Reading an antibody interface with inosine-5'-monophosphate dehydrogenase

The surface this antibody Fv covers on inosine-5'-monophosphate dehydrogenase is mostly helical, with neighbouring loop residues and a mixture of hydrophobic and polar side chains.

The target sequence: MASVLKQYKVRDWMTPNPITISPRTTLPEAHQIMKEKRIRRLPVVDENGHLVGIVTLGDVREASPSDATSLSIFELNYLLARLTVDKIMTRKVITVTPDTPIYEAARLMLEHKIGGLPVVENGRVVGIITESDIFKMVVRLAAEE

The starting antibody: VH: QVQLQESGPGLVKPSETLSLTCTVSGFSIINYLLHWVRQAPGKGLEWLGVISTFIEGLYNTPFTSRLTISVDTSKNQFSLKLSSVTAADTAVYYCARMDDLALDHWGQGTLVTVSS VL: EIVLTQSPDFQSVTPKEKVTITCRASQSSSNSLHWYQQKPDQSPKLLIKHTSELASGIPSRFSGSGSGTDFTLTINSLEAEDAATYYCQQNSYNSLTFGQGTKLEIK

All structures here come from modelling, and every effect on binding is computed from them rather than measured. H: marks the antibody's heavy chain and L: its light chain, while unprefixed residues are the target's. Numbering is sequential along each chain. Each trial modifies the current lead, initially the starting antibody, and only improvements are carried forward.

We begin in the third CDR loops, where H:L101 rests against F74, E75 and Y78, and L:S95 grazes F74. Does H:L101G + L:S95I improve, impair or maintain binding?

Prediction: Likely maintains. Glycine only brushes F74, and isoleucine finds no lasting contact. The antibody shifts, moving H:L33 from F74 and N77 to I73 and L76, which may compensate.

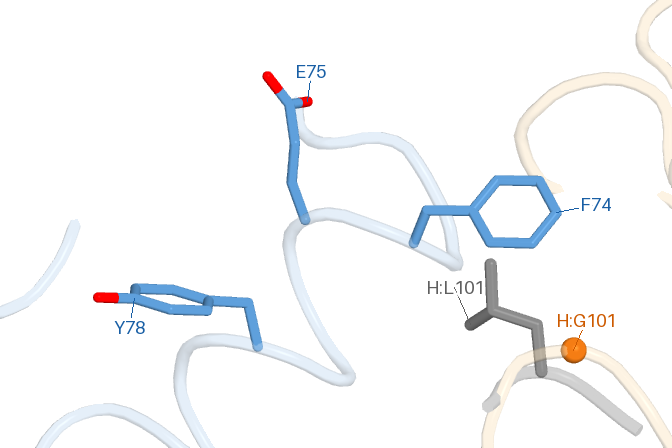
H:L101G beside F74, E75 and Y78, with the old side chain gray, the new residue orange and the target blue. Each close-up shows one of several predicted models, with close polar atoms joined by dashes; the text counts only contacts that most of the models share.

H:S52 hydrogen-bonds to N77, H:M98 lies against F74, and L:S92 skims S72 and F74. Does the H:S52V + H:M98I + L:S92Y variant lose affinity?

Prediction: Yes, affinity is expected to fall. No reliable binding arrangement emerges to explain why, although valine cannot make serine's side-chain hydrogen bond.

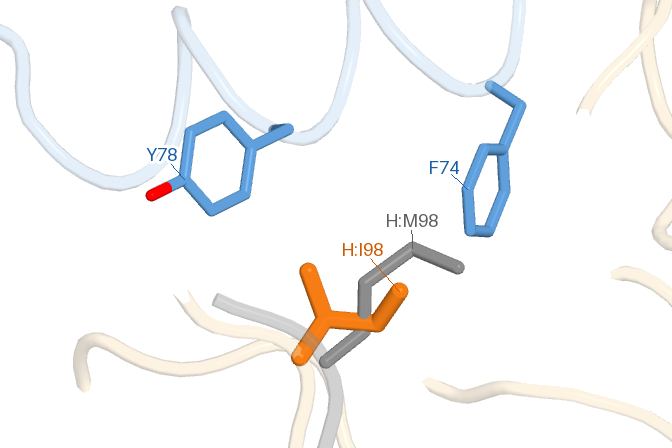
H:M98I with F74 and Y78.

H:I30 touches P28 and E29, while H:F54 touches P28, N77 and L80. What is the effect of H:I30V + H:F54M on binding?

Prediction: Positive. This becomes the current lead. Valine keeps the old contacts and adds Q32, while methionine settles against P28 and the target's H31. A flexible chain may suit this helix better than a rigid ring, though either mutation could be responsible.

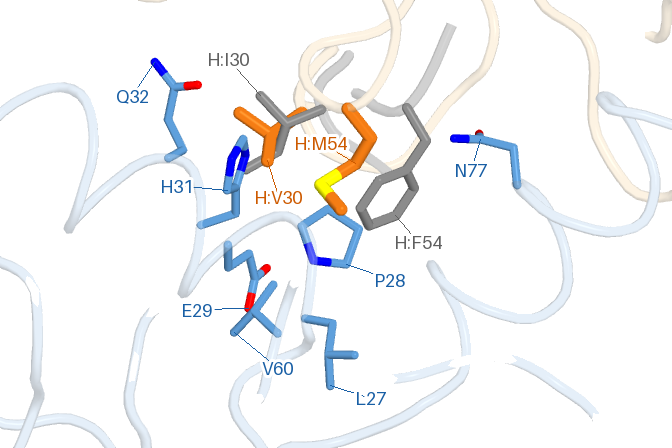
H:I30V + H:F54M with P28, E29, H31 and Q32.

L:Y93 leans on L71 and S72 and forms a backbone-to-backbone hydrogen bond with I73. Is L:Y93N a stronger binder than the current lead, or a weaker one?

Prediction: A stronger binder, so the mutation stays. Asparagine makes no persistent contact, but neighbouring L:N94 gains a hydrogen bond to the I73 backbone. Removing the ring may let the loop settle differently.

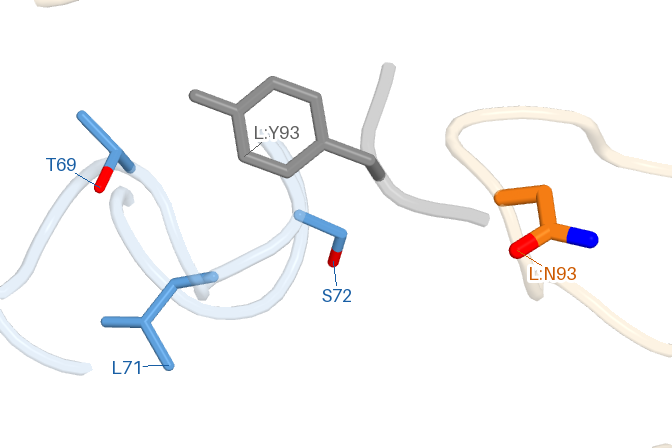
L:Y93N with T69, L71 and S72.

H:N31 hydrogen-bonds to T26 and E29, and H:I55 nestles among I73, L76, N77 and L80. Does H:N31R + H:I55Y compromise recognition?

Prediction: Yes, recognition suffers. Arginine forms a salt bridge with E29 but gives up T26, tyrosine retains only L80, and H:S52 loses its bond to N77. The charge pair apparently cannot repay these losses.

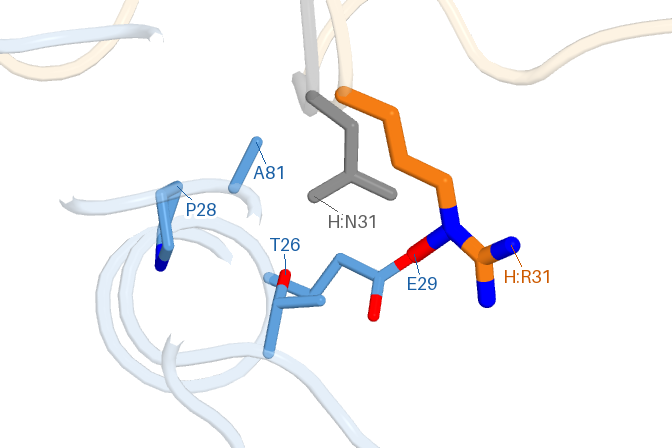
H:N31R with T26, P28, E29 and A81.

In CDR-H1, H:L33 contacts F74 and N77. Would the antibody bind better or worse after H:L33S?

Prediction: Neither, it should be similar. Serine just grazes N77, and L:N94 loses its bond to I73. Leucine's bulk seems dispensable, but the current lead is unchanged.

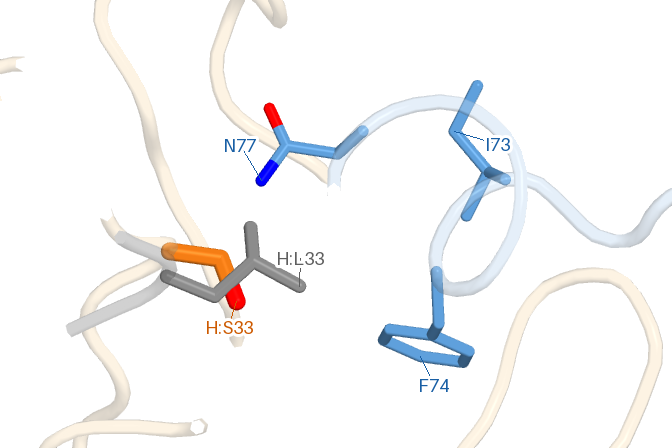
H:L33S with I73, F74 and N77.

In CDR-H2, H:I55 meets I73, L76, N77 and L80, while H:L58 hardly reaches I73. Does H:I55L + H:L58F improve, impair or maintain binding?

Prediction: Likely improves, and both mutations are kept. Phenylalanine sits against I73, a hydrophobic pairing that may outweigh H:L55 retaining only N77 and H:S52 losing its hydrogen bond.

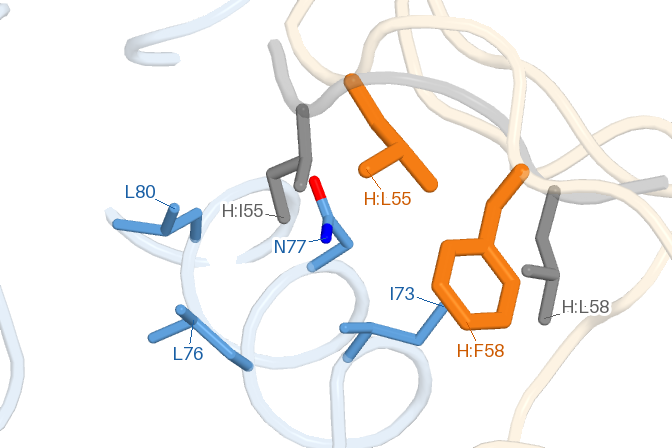
H:I55L + H:L58F with I73, L76, N77 and L80.

H:M54 lies against P28 and H31, while L:N94 touches S72 and I73 and bonds to the latter's backbone. Does H:M54S + L:N94L lose affinity?

Prediction: Yes, modelled affinity drops sharply. Serine merely skims N77, and leucine touches I73 without the hydrogen bond. H:W47 and H:V50 also leave F74. New hydrogen bonds elsewhere seem unable to replace the lost packing.

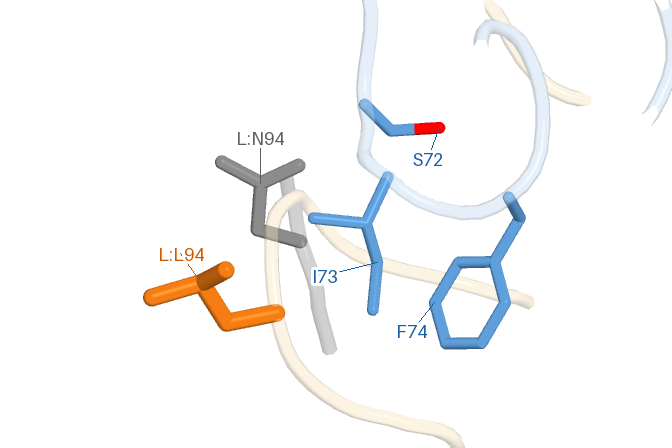
L:N94L with S72, I73 and F74.

H:L33 still contacts F74 and N77, H:E56 has no stable target partner, and L:N94 holds S72 and I73. What is the effect of H:L33S + H:E56G + L:N94T?

Prediction: Positive. All three enter the current lead. Serine and threonine touch the target only lightly, and glycine has no regular contact, but H:S52 regains N77 and H:L55 adds L76. The benefit may be indirect, through loop adjustment; H:L33S alone was neutral earlier.

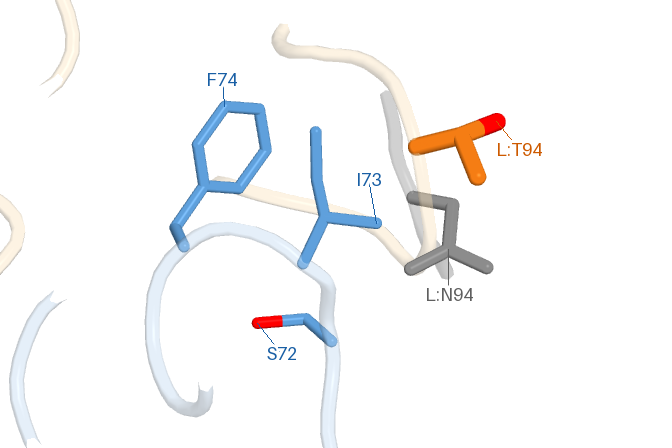
L:N94T with S72, I73 and F74.

H:H35 presses against F74, and H:M54 against P28 and H31. Is H:H35L + H:M54R a stronger binder than the current lead, or a weaker one?

Prediction: A much weaker one. The antibody cannot be placed with confidence, so any explanation is tentative. Arginine may bring charge into a largely hydrophobic patch, or leucine may fit F74 poorly.

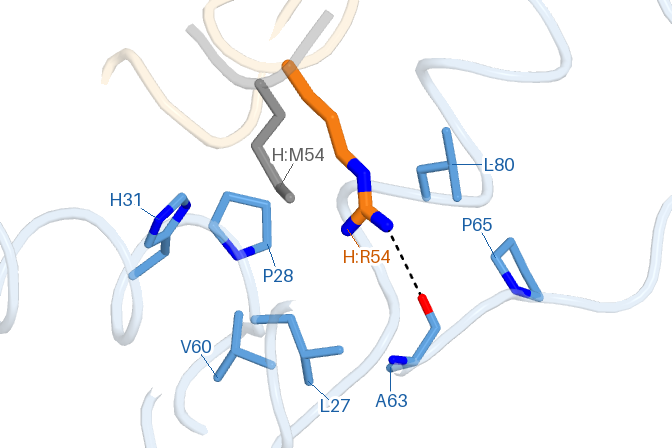
H:M54R with L27, P28, H31, V60 and L80.

H:H35, H:L101 and L:N91 all meet F74, with H:L101 also touching E75. Does H:H35T + H:L101W + L:N91W compromise recognition?

Prediction: Yes, severely. Threonine loses F74, and H:W101 lies against E75 and Y78. L:W91 reaches S72, F74 and E75, but the current lead's backbone bond between L:N93 and I73 disappears. The large rings probably distort the pocket around F74.

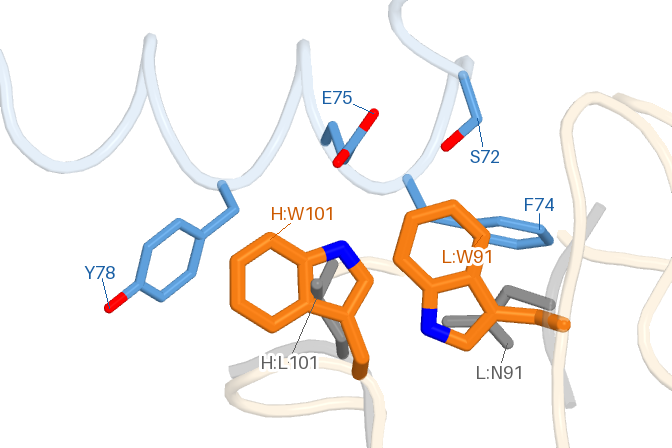
H:L101W + L:N91W with S72, F74, E75 and Y78.

Consider L:N93 itself, bonded backbone to backbone with I73. Would the antibody bind better or worse after L:N93S?

Prediction: Neither, binding should be comparable. The bond survives, presumably because serine offers the same backbone atoms. Asparagine stays.

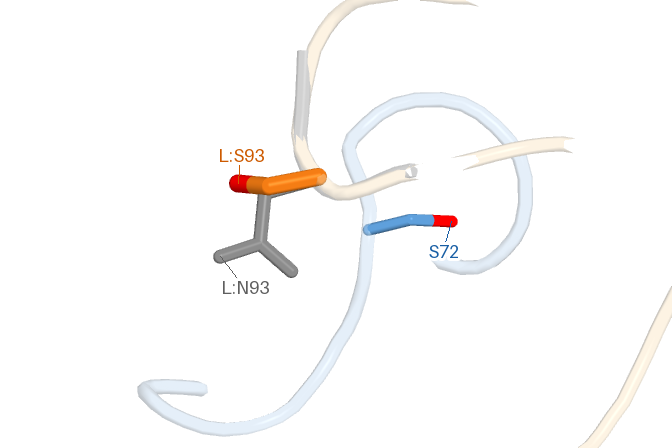
L:N93S with S72.

H:M54 contacts P28 and H31, and L:N91 contacts F74. Does H:M54W + L:N91F improve, impair or maintain binding?

Prediction: Likely impairs. Tryptophan adds L27, V60 and L80, and phenylalanine adds S72 and E75. These broader contacts do not explain the decline, though crowding is possible.

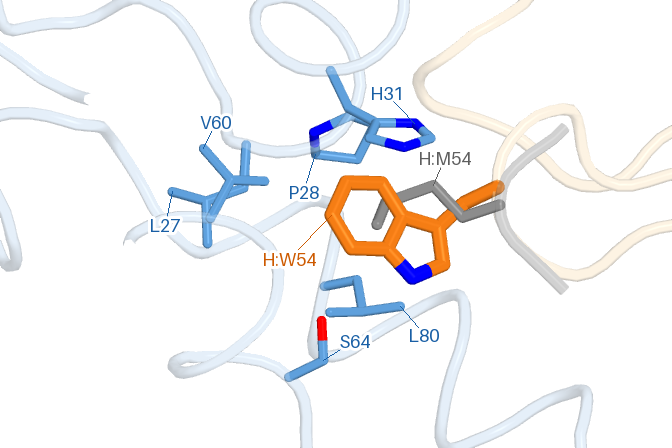
H:M54W with L27, P28, H31, V60 and L80.

The ring of H:F58 rests on I73. Does the H:F58Y variant lose affinity?

Prediction: No, affinity is expected to hold. Tyrosine also rests on I73, suggesting that the ring does the work and the hydroxyl adds little. Phenylalanine stays.

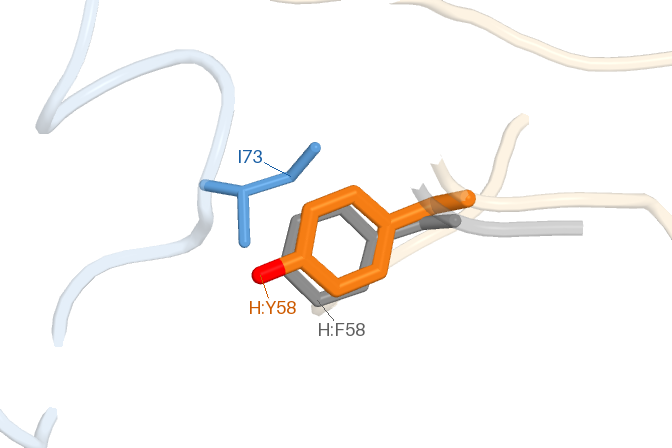
H:F58Y with I73.

Now take L:N91 alone, lying against F74. What is the effect of L:N91V?

Prediction: Negative. Valine touches I73 and F74, but the antibody repositions, pulling H:H35 and H:V50 off F74 and breaking the bond from H:S52 to N77. Asparagine may help keep the antibody aligned.

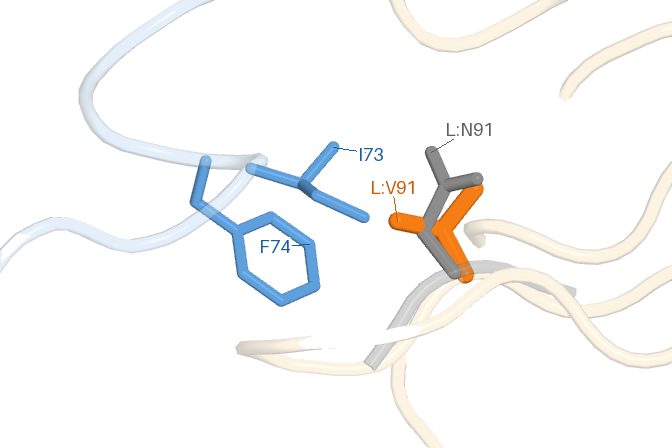
L:N91V with I73 and F74, the earlier antibody superimposed on the variant's placement.

H:V30 meets P28, E29 and Q32, H:D99 grazes Y78, and L:S92 brushes S72 and F74. Is H:V30E + H:D99R + L:S92T a stronger binder or a weaker one?

Prediction: A far weaker one. Its placement is too uncertain to assign contacts. Repulsion between the new glutamate and E29 is plausible, but so is harm from the charge reversal in CDR-H3.

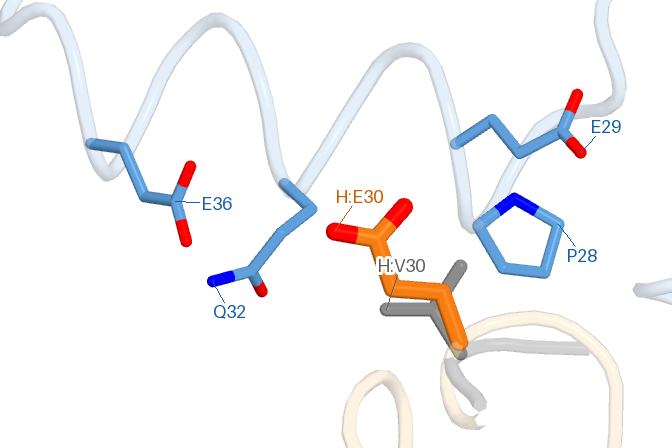
H:V30E with P28, E29, Q32 and E36, the variant superimposed on the earlier design's placement.

H:S33 skims F74 and N77, H:L55 contacts I73, L76 and N77, and H:L101 contacts F74 and E75. Does H:S33A + H:L55F + H:L101F compromise recognition?

Prediction: Yes, greatly. Alanine meets L76, H:F55 spreads over a patch including P65, L71 and L80, and H:F101 meets F74 and N77. The antibody shifts, separating H:H35 and H:V50 from F74 and H:S52 from N77. The added bulk may force this costly move.

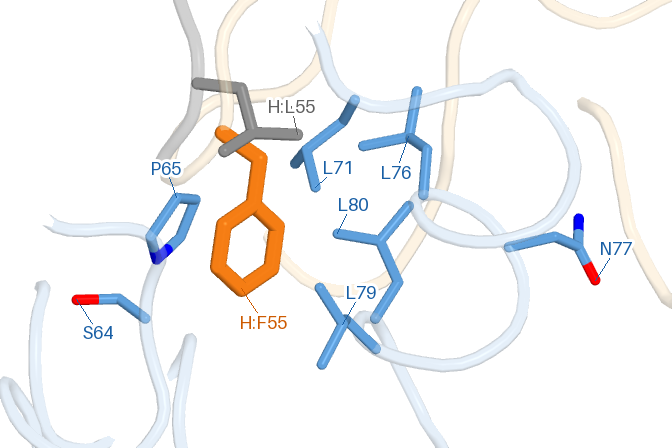
H:L55F with P65, L71, L76 and L80.

The best design overall carries H:I30V + H:L33S + H:F54M + H:I55L + H:E56G + H:L58F + L:Y93N + L:N94T. It is predicted to bind far better than the start, with moderate confidence in its modelled interface.

Its sequence: VH: QVQLQESGPGLVKPSETLSLTCTVSGFSIVNYSLHWVRQAPGKGLEWLGVISTMLGGFYNTPFTSRLTISVDTSKNQFSLKLSSVTAADTAVYYCARMDDLALDHWGQGTLVTVSS VL: EIVLTQSPDFQSVTPKEKVTITCRASQSSSNSLHWYQQKPDQSPKLLIKHTSELASGIPSRFSGSGSGTDFTLTINSLEAEDAATYYCQQNSNTSLTFGQGTKLEIK

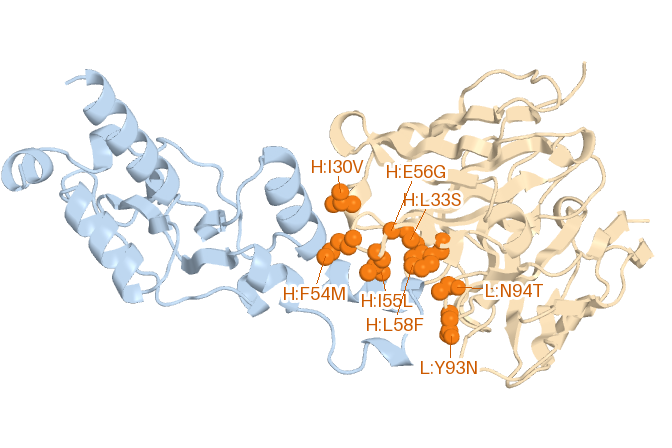
The final complex, with the target pale blue, the antibody pale orange and the changed side chains as orange spheres.

What, then, does this target want? The predictions favor enclosing F74 with H:H35, H:V50, H:M98, H:L101 and L:N91, with asparagine preferred to valine at that last position. Beside I73, they favor an aromatic ring at H:58 and a backbone hydrogen bond from L:93, where asparagine or serine serves. Along the other helix, they favor modest hydrophobic side chains, H:V30 and H:M54, around P28. Leucine at H:55 covers I73, L76 and N77, and small polar residues supply hydrogen bonds: H:N31 to T26 and E29, H:S52 to N77, and framework H:T73 to Q32 and E36.

The predictions discourage large rings at H:55, H:101 and L:91, acid at H:30, and serine, arginine or tryptophan at H:54, although each of these warnings comes from combined mutations. Above all, they discourage gaining extra contacts at the expense of the fit around F74.